Target, a bacterial DUF1905 domain-containing protein: MENSISFDTILLQTGNNTGIRVPDDVIQQLGAGKKPPVLVTINHFTYPSTVGVMSGVYMIPVSSAVRQSAGVKGGDFIRVILRLDAEPRVVAVPLDVQQALDVNQGAKAFFESLSPSGKKKYVSLIEGAKSAETRQKRIDKAITDLVEGKK

Starting minibinder: SEEEYIEMLRIVIMQRFFLELLMTKIDKKEEEDPELSEKLRKILEKYIEELEKLYKAGNLKKFIEKFKEVLNDPELKDVIADLKKEEDDFYNN

The two are predicted to dock like this:
């Protein structure tokens, strides 16, 4: 069953910007704090966003690209469907990292057991390398750490 | 016509939201300058009281006309500018 919450509102417009006011009770029903990451659906178009706070009210910005994709404009009455954007999301693993994991099943199994933030930690360290030599050394180190069960 | 009424209702809903944001902005000034915050709150509360009477009476046209007085009140000019800057920062951050 989907854990989504829907509500009807007007798409608020200030100048060239538009946004969704998220009712306080919807934030409470989501149960993930005041600034949760969310998946937002308007007119069958879904996009990821984060709830922000503006002058003490919860808001989700709606870009012009989103307006165009959803077929809405400022001042429209819309139905909004929110769902927590569960962390993560698929963590993108570079091909060379995936190949290294594929040839070491112990490291691969441990890597796959990690939370998404744990996976991103490894991937980000490798991607931060500025040379191919450093990148490969970081991949080798990551495989060793994963075999040893380091998070 | 019904179409005109609905269009006015859309405007009024957004104007009422602006008033809510403005009141919240005024309330936040209490820590910095409680005397100014109280003065501004009283001014805005008087406007809100009059506007809500018009809204409850269904007189949306007069609501829209009266709301312009809020935007043009020299006592509220600085807090309105602060709110608009916060909105710009939110959308362009």
């Amino acid at each position: 069953m989907e854990n989504s919450i829907s509500f009807d509102t007007i798409l608020l417009q200030t100048g060239n910007n538009t946004g969704i006011r998220v009712p306080d009770d919807v934030i409470q029903q989501l149960g993930a704090g005041k600034k949760p990451p969310v998946l937002v659906t308007i007119n069958h178009f879904t996009y990821p966003s984060t709830v922000g706070v503006m002058s003490g009210v919860y808001m989700i910005p709606v870009s012009s690209a989103v307006r165009q994709s959803a077929g809405v404009k400022g001042g429209d009455f819309i139905r909004v469907i929110l769902r927590l954007d569960a962390e993560p999301r698929v963590v993108a693993v570079p091909l060379d990292v995936q190949q290294a994991l594929d040839v070491n099943q112990g490291a691969k199994a441990f890597f796959e057991s990690l939370s998404p933030s744990g996976k991103k930690k490894y991937v980000s360290l490798i991607e931060g390398a500025k040379s191919a030599e450093t990148r490969q050394k970081r991949i080798d180190k990551a495989i060793t750490d994963l075999v040893e069960g380091k998070k | 016509s019904e179409e005109e009424y609905i269009e006015m209702l859309r405007i009024v809903i957004m104007q009422r939201f602006f008033l809510e944001l403005l009141m919240t902005k005024i309330d936040k000034k209490e820590e910095e300058d409680p005397e100014l915050s109280e003065k501004l709150r009283k001014i805005l509360e008087k406007y809100i009281e009059e506007l809500e009477k018009l809204y409850k009476a269904g007189n949306l046209k007069k609501f829209i006309e009266k709301f312009k007085e809020v935007l043009n009140d020299p006592e509220l000019k600085d807090v309105i500018a602060d709110l608009k800057k916060e909105e710009d920062d939110f959308y362009n951050n």

All structures and outcomes here are computed rather than measured, so every effect on binding is a prediction.

## Mutant 1

The starting design is the first reference, the best design so far. What happens when its helix 4 receives p.Phe90Tyr?

Prediction: Computed binding goes down sharply. Binder Phe90 rests against target Gly52, Met54, Met59 and Pro61. Tyrosine adds a hydrogen bond to the Met59 backbone but leaves Gly52, and binder Glu86 loses touch with target Met54. This largely nonpolar patch seems to accommodate a hydroxyl poorly, even when a hydrogen-bond partner is available.

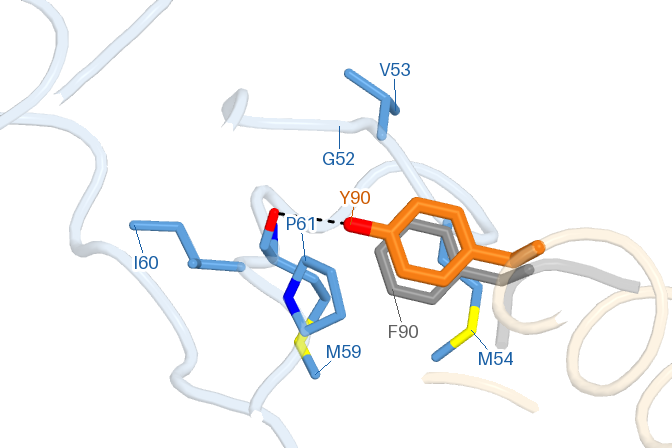
The binder's p.Phe90Tyr mutation, with the old side chain gray, the new one orange, and target residues including Gly52, Met54, Met59 and Pro61 blue. Each close-up shows one of several predicted models, with close polar atoms joined by dashes; the discussion ignores those that don't recur across predictions.

## Mutant 2

How does p.Met14Asp, in binder helix 1, compare with the reference?

Prediction: Predicted affinity stays about the same, and the mutation is not kept. Methionine touches target Leu12, whereas aspartate meets target Gln13 and hydrogen-bonds to its backbone. Binder Ile13 also parts from target Phe77. The new polar interaction may roughly repay the lost hydrophobic contact.

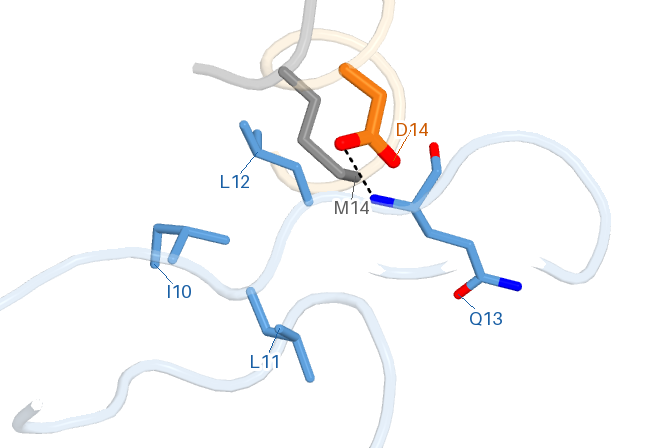
Binder mutation p.Met14Asp beside target Ile10, Leu11, Leu12 and Gln13.

## Mutant 3

What does p.Phe17Ala do in helix 1 of the binder?

Prediction: This mutant is expected to be a weaker binder. The phenylalanine ring spans Leu12, Arg21, Val57 and Met59 on the target's strands, while alanine only grazes Leu12. Binder Leu21 also loses its contact with target Ser55. A methyl group is probably too small to cover this mostly hydrophobic surface.

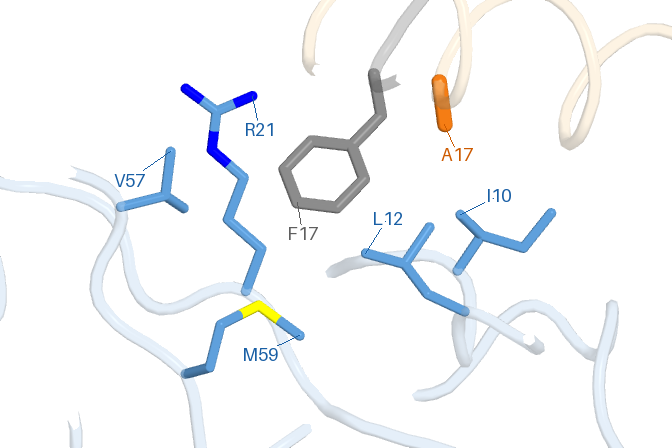
Binder mutation p.Phe17Ala with target Leu12, Arg21, Val57 and Met59.

## Mutant 4

In binder helix 4, p.Glu86Leu exchanges an acidic side chain for a hydrophobic one. What follows?

Prediction: Predicted affinity decreases. Glutamate lies against target Met54 and Ser55, hydrogen-bonding to both the side chain and the backbone of that loop serine. Leucine retains only the Met54 contact, and binder Leu21 comes away from Ser55 too. The likely cost is the grip on the loop, since a leucine side chain cannot form hydrogen bonds.

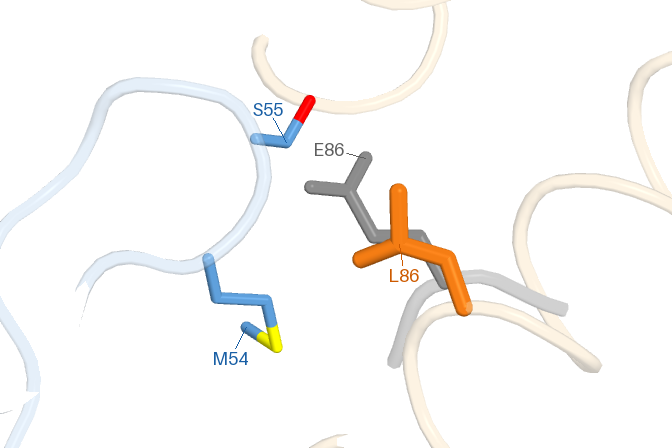
Binder mutation p.Glu86Leu next to target Met54 and Ser55.

## Mutant 5

How does the binder fare with p.Tyr91Ser in helix 4?

Prediction: There is a large predicted loss. Tyrosine covers target Asn17, Thr18, Gly19 and Pro61 and forms a hydrogen bond with the Gly19 backbone. The serine mutant cannot be placed reliably on the target, so its contacts are unknown. Serine keeps a hydroxyl but presumably lacks the reach and surface that the ring supplies.

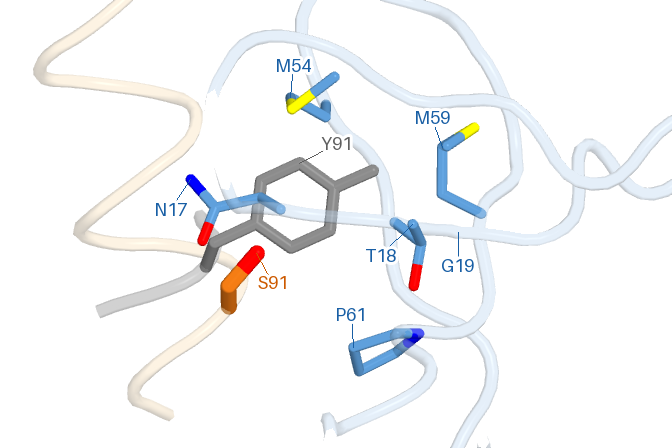
Binder mutation p.Tyr91Ser with target Asn17, Thr18, Gly19 and Pro61.

## Mutant 6

What is the effect of placing a negative charge in binder helix 1 through p.Phe17Asp?

Prediction: The mutant is far inferior by the score. The ring that lies across target Leu12, Arg21, Val57 and Met59 is gone, and no trustworthy bound arrangement emerges. Although Arg21 might look like a partner for aspartate, a short, charged group is probably ill suited to the hydrophobic residues around it.

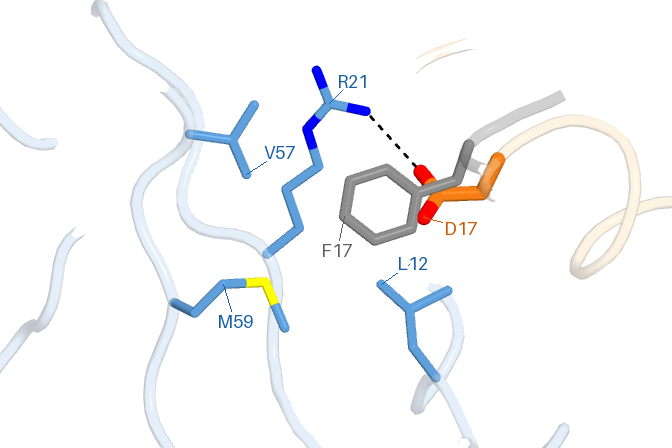
Target Leu12, Arg21, Val57 and Met59 around binder mutation p.Phe17Asp.

## Mutant 7

With p.Arg10Lys, one basic residue replaces another in binder helix 1. How does the design respond?

Prediction: Computed binding goes up, and this mutant becomes the reference. Arginine contacts target Ile10 and Phe77 but sits near the like charge of target Lys73. Lysine keeps both contacts, adds target Gly75 and no longer has that close approach. Because the charge is unchanged, the benefit plausibly comes from where it is placed, along with a closer fit.

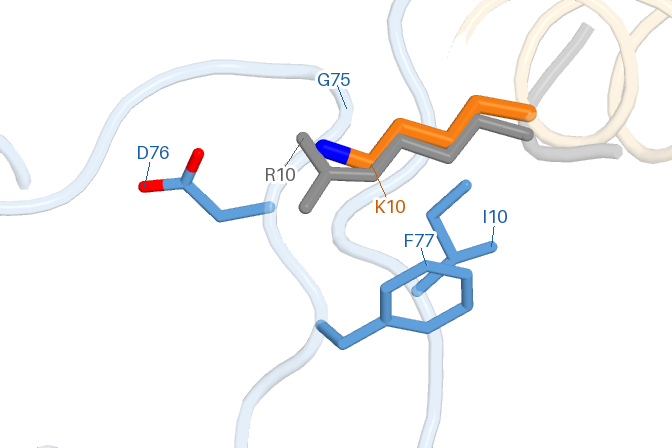
Binder mutation p.Arg10Lys beside target Ile10, Gly75, Asp76 and Phe77.

## Mutant 8

Now that the binder carries Lys10, what does p.Met14Asp do?

Prediction: Computed binding is again essentially unchanged, and Met14 stays. In this reference, methionine touches target Gln13. Aspartate keeps that contact and adds a hydrogen bond to the Gln13 backbone, but binder Lys10 leaves target Ile10 and Phe77, and binder Ile13 also leaves Phe77. A local gain appears to be offset by losses nearby.

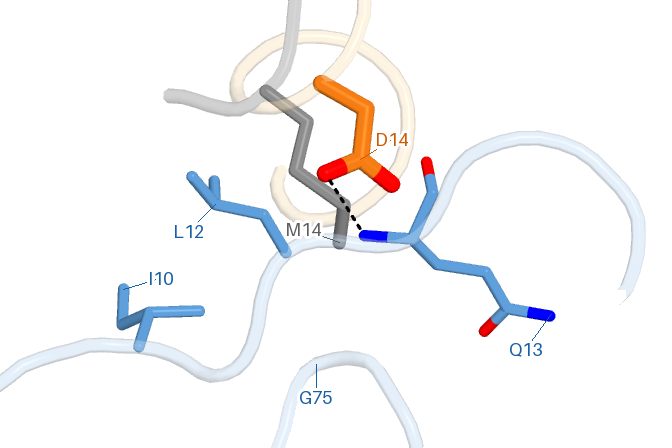
Binder mutation p.Met14Asp with target Ile10, Leu12, Gln13 and Gly75.

## Mutant 9

Where does p.Leu83Ser, in binder helix 4, stand against the reference?

Prediction: It is inferior by the score. Leucine only brushes target Ser55, and serine makes no lasting contact with the target. Elsewhere, binder Glu87 gains a hydrogen bond to target Thr14, while binder Glu86 loses target Met54. These contacts do not clearly explain the result, though serine's low tendency to form helices could contribute.

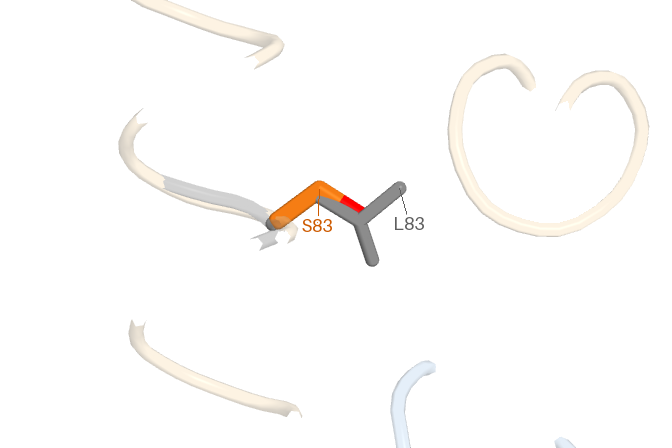
Binder mutation p.Leu83Ser, with the old binder overlaid on the new pose and no target residue near enough to draw.

## Mutant 10

What happens when p.Phe90Tyr is made in the binder that contains Lys10?

Prediction: Predicted affinity decreases steeply. Tyrosine again hydrogen-bonds to the backbone of target Met59. This time it keeps target Gly52, Met54 and Met59 but gives up Pro61, and binder Phe17 separates from Met59. The lost contacts differ between the two backgrounds, yet both suggest that the extra hydroxyl disturbs a close fit.

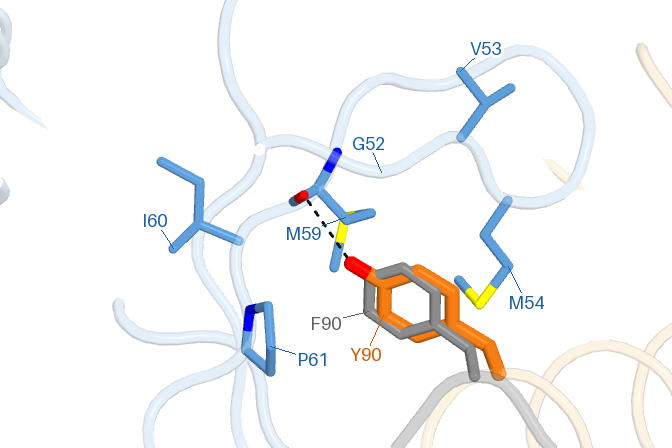
Target Gly52, Met54, Met59 and Pro61 around binder mutation p.Phe90Tyr.

## Mutant 11

How does removing a negative charge from binder helix 4, through p.Asp88Thr, affect the design?

Prediction: The mutant is about level with the reference by the score and is not carried forward. Neither aspartate nor threonine engages the target consistently, which fits a position that contributes little to the interface.

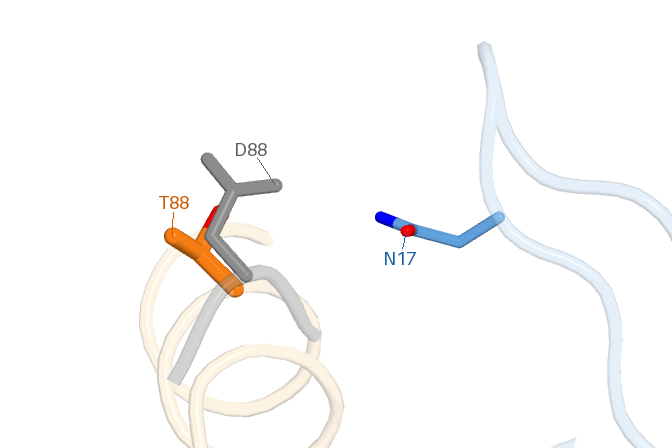
Binder mutation p.Asp88Thr shown with target Asn17.

## Mutant 12

In binder helix 1, p.Phe17Met swaps an aromatic ring for a flexible nonpolar chain. What is the result?

Prediction: The result is a predicted loss. Methionine still reaches target Leu12 and Arg21 but misses Val57 and Met59, while binder Leu21 shifts from target Ser55 to Met54. Taken with the alanine and aspartate mutants, this suggests that hydrophobicity alone is insufficient here and that the breadth of the ring matters.

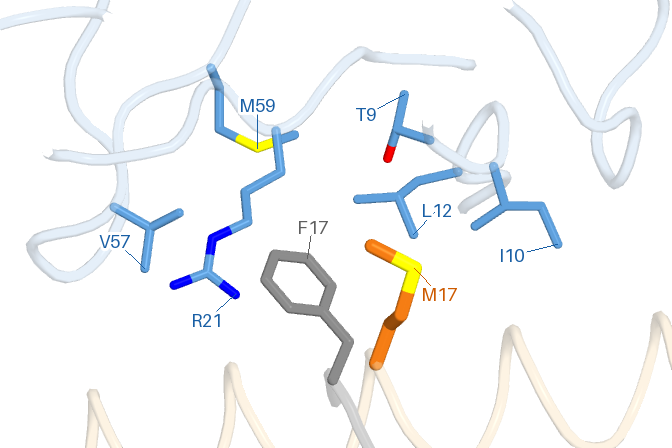
Binder mutation p.Phe17Met facing target Leu12, Arg21, Val57 and Met59.

## Mutant 13

What comes of introducing a ring into binder helix 1 with p.Thr24Phe?

Prediction: Predicted affinity holds roughly steady, so the reference is unchanged. Threonine sits against target Ser55, and phenylalanine touches both Ser55 and Val57. The added contact brings no evident benefit, a reminder that touching more of the target need not improve a design.

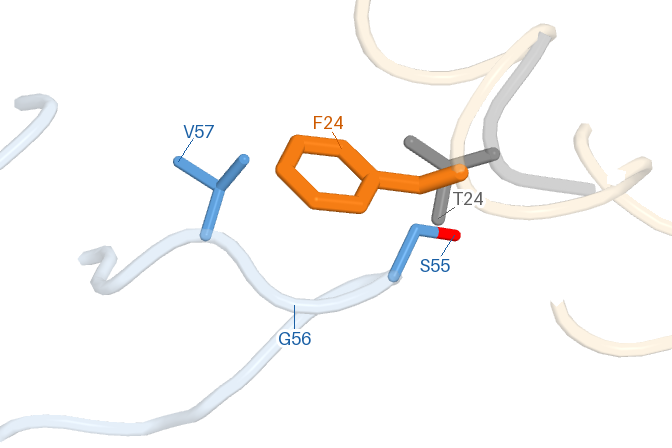
Binder mutation p.Thr24Phe beside target Ser55, Gly56 and Val57.

## Mutant 14

How does a branched aliphatic side chain perform in binder helix 4, as in p.Phe90Ile?

Prediction: The mutant is expected to be a much weaker binder. Its position on the target is too uncertain for contacts to be assigned. Isoleucine is hydrophobic, but it probably cannot reproduce the flat face that phenylalanine presents to target Gly52, Met54, Met59 and Pro61. Like the tyrosine mutants, it points to a site with strict demands on shape.

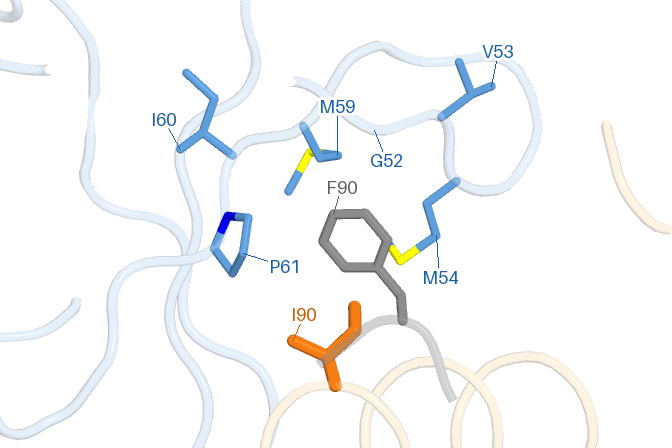
Binder mutation p.Phe90Ile, overlaid on the earlier design's pose, with target Gly52, Met54, Met59 and Pro61.

## Mutant 15

What does p.Leu83Glu do in helix 4 of the binder?

Prediction: Computed binding hardly moves, and Leu83 is retained. Glutamate turns a glancing contact with target Ser55 into a hydrogen bond, while binder Glu86 loses target Met54. That same loss accompanies p.Leu83Ser, so glutamate may fare better than serine because its new bond compensates, or because it suits a helix better.

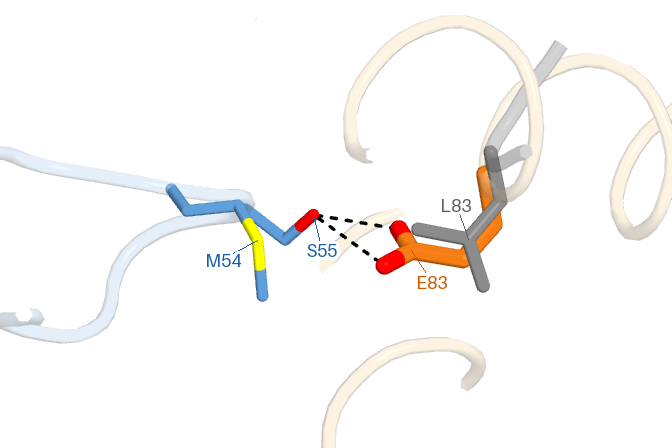
Binder mutation p.Leu83Glu near target Met54 and Ser55.

## Mutant 16

With p.Thr24Asn, an amide takes the place of a hydroxyl-bearing side chain in binder helix 1. What follows?

Prediction: There is a large predicted gain, and this mutant becomes the reference. Where threonine simply touches target Ser55, asparagine hydrogen-bonds to its backbone. The backbone of binder Leu21 also gains a hydrogen bond to Ser55, while binder Glu86 loses its bond to that serine's side chain. Since phenylalanine at position 24 makes little difference, the loop seems to reward well-placed polar groups more than bulk.

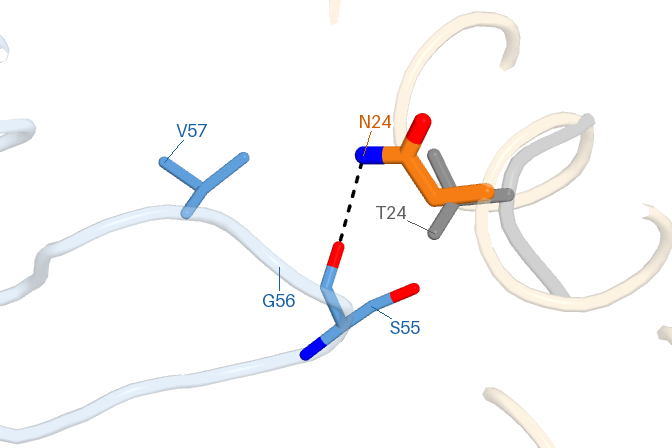
Target Ser55, Gly56 and Val57 beside binder mutation p.Thr24Asn.

## Mutant 17

The binder now carries Lys10 and Asn24. How does it respond to p.Tyr91Leu in helix 4?

Prediction: Computed binding goes down. Leucine maintains the contacts with target Asn17 and Pro61 but not those with Thr18 and Gly19. Binder Met14 picks up target Leu12, and binder Glu87 hydrogen-bonds to target Thr14, without making up the difference. Tyrosine shows no hydrogen bond to Gly19 in this reference, so reduced coverage of the strand is the likelier cause.

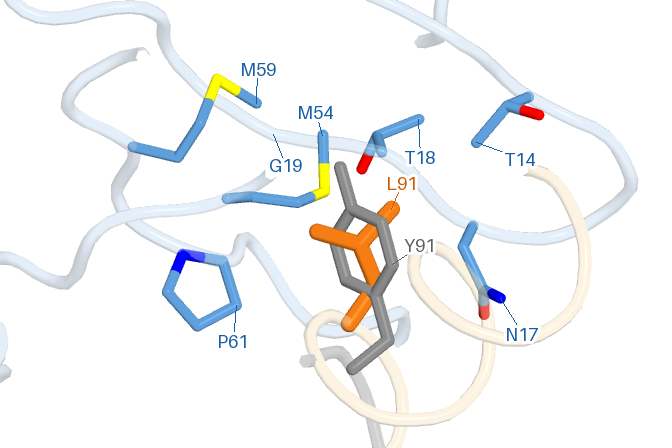
Binder mutation p.Tyr91Leu with target Thr14, Asn17, Thr18, Gly19 and Pro61.

## Mutant 18

What happens when p.Arg16Ala shortens a basic side chain in binder helix 1?

Prediction: There is no appreciable predicted gain or loss, and the mutation is not kept. Neither residue holds a persistent contact with the target. Alanine is tolerated here but not at neighboring binder position 17, presumably because only the latter lies in the interface.

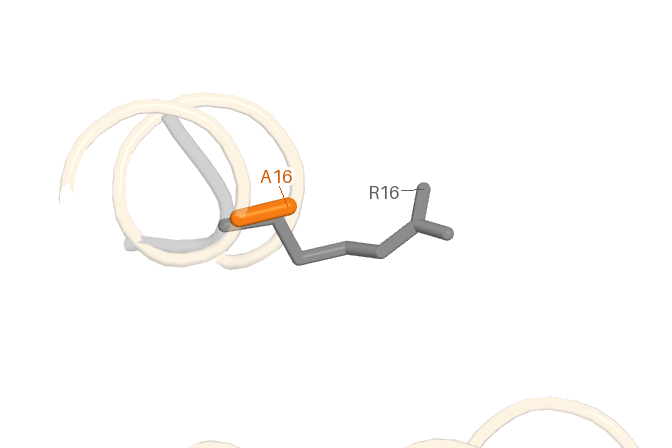
Binder mutation p.Arg16Ala, with no target residue close enough to be shown.

## The resulting design

The best design overall is mutant 16, which combines p.Arg10Lys and p.Thr24Asn. It is expected to be a much stronger binder than the start, and its interface is modelled with confidence.

Final sequence: SEEEYIEMLKIVIMQRFFLELLMNKIDKKEEEDPELSEKLRKILEKYIEELEKLYKAGNLKKFIEKFKEVLNDPELKDVIADLKKEEDDFYNN

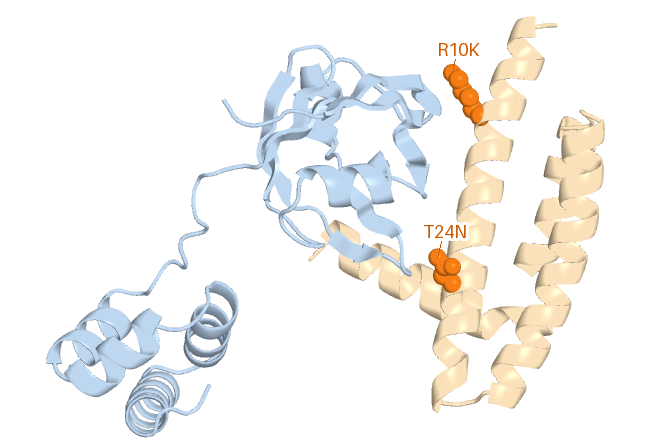
The whole final complex, with the target pale blue, the binder pale orange, and the changed binder side chains, Lys10 and Asn24, as orange spheres.

## What this target wants

The predictions favor aromatic side chains over the target's strands. Binder Phe17 covers target Leu12, Arg21, Val57 and Met59, binder Phe90 fits against target Gly52, Met54, Met59 and Pro61, and binder Tyr91 lies along target Asn17 to Gly19 and Pro61. Every replacement tried at these positions brings a predicted loss.

Around those rings, the predictions favor precisely placed polar groups. Binder Asn24, Glu86 and the Leu21 backbone hydrogen-bond to the target loop at Ser55. At binder position 10, lysine is preferred to arginine, which comes close to target Lys73. Binder Glu20 forms a salt bridge with target Arg21, though no mutant tests its value. Binder positions 14, 16 and 88 tolerate the substitutions tried, and position 83 accepts leucine or glutamate.

The changes to avoid, according to the predictions, are smaller or nonaromatic residues at binder positions 17, 90 and 91, a hydroxyl on the Phe90 ring, leucine at 86 and serine at 83.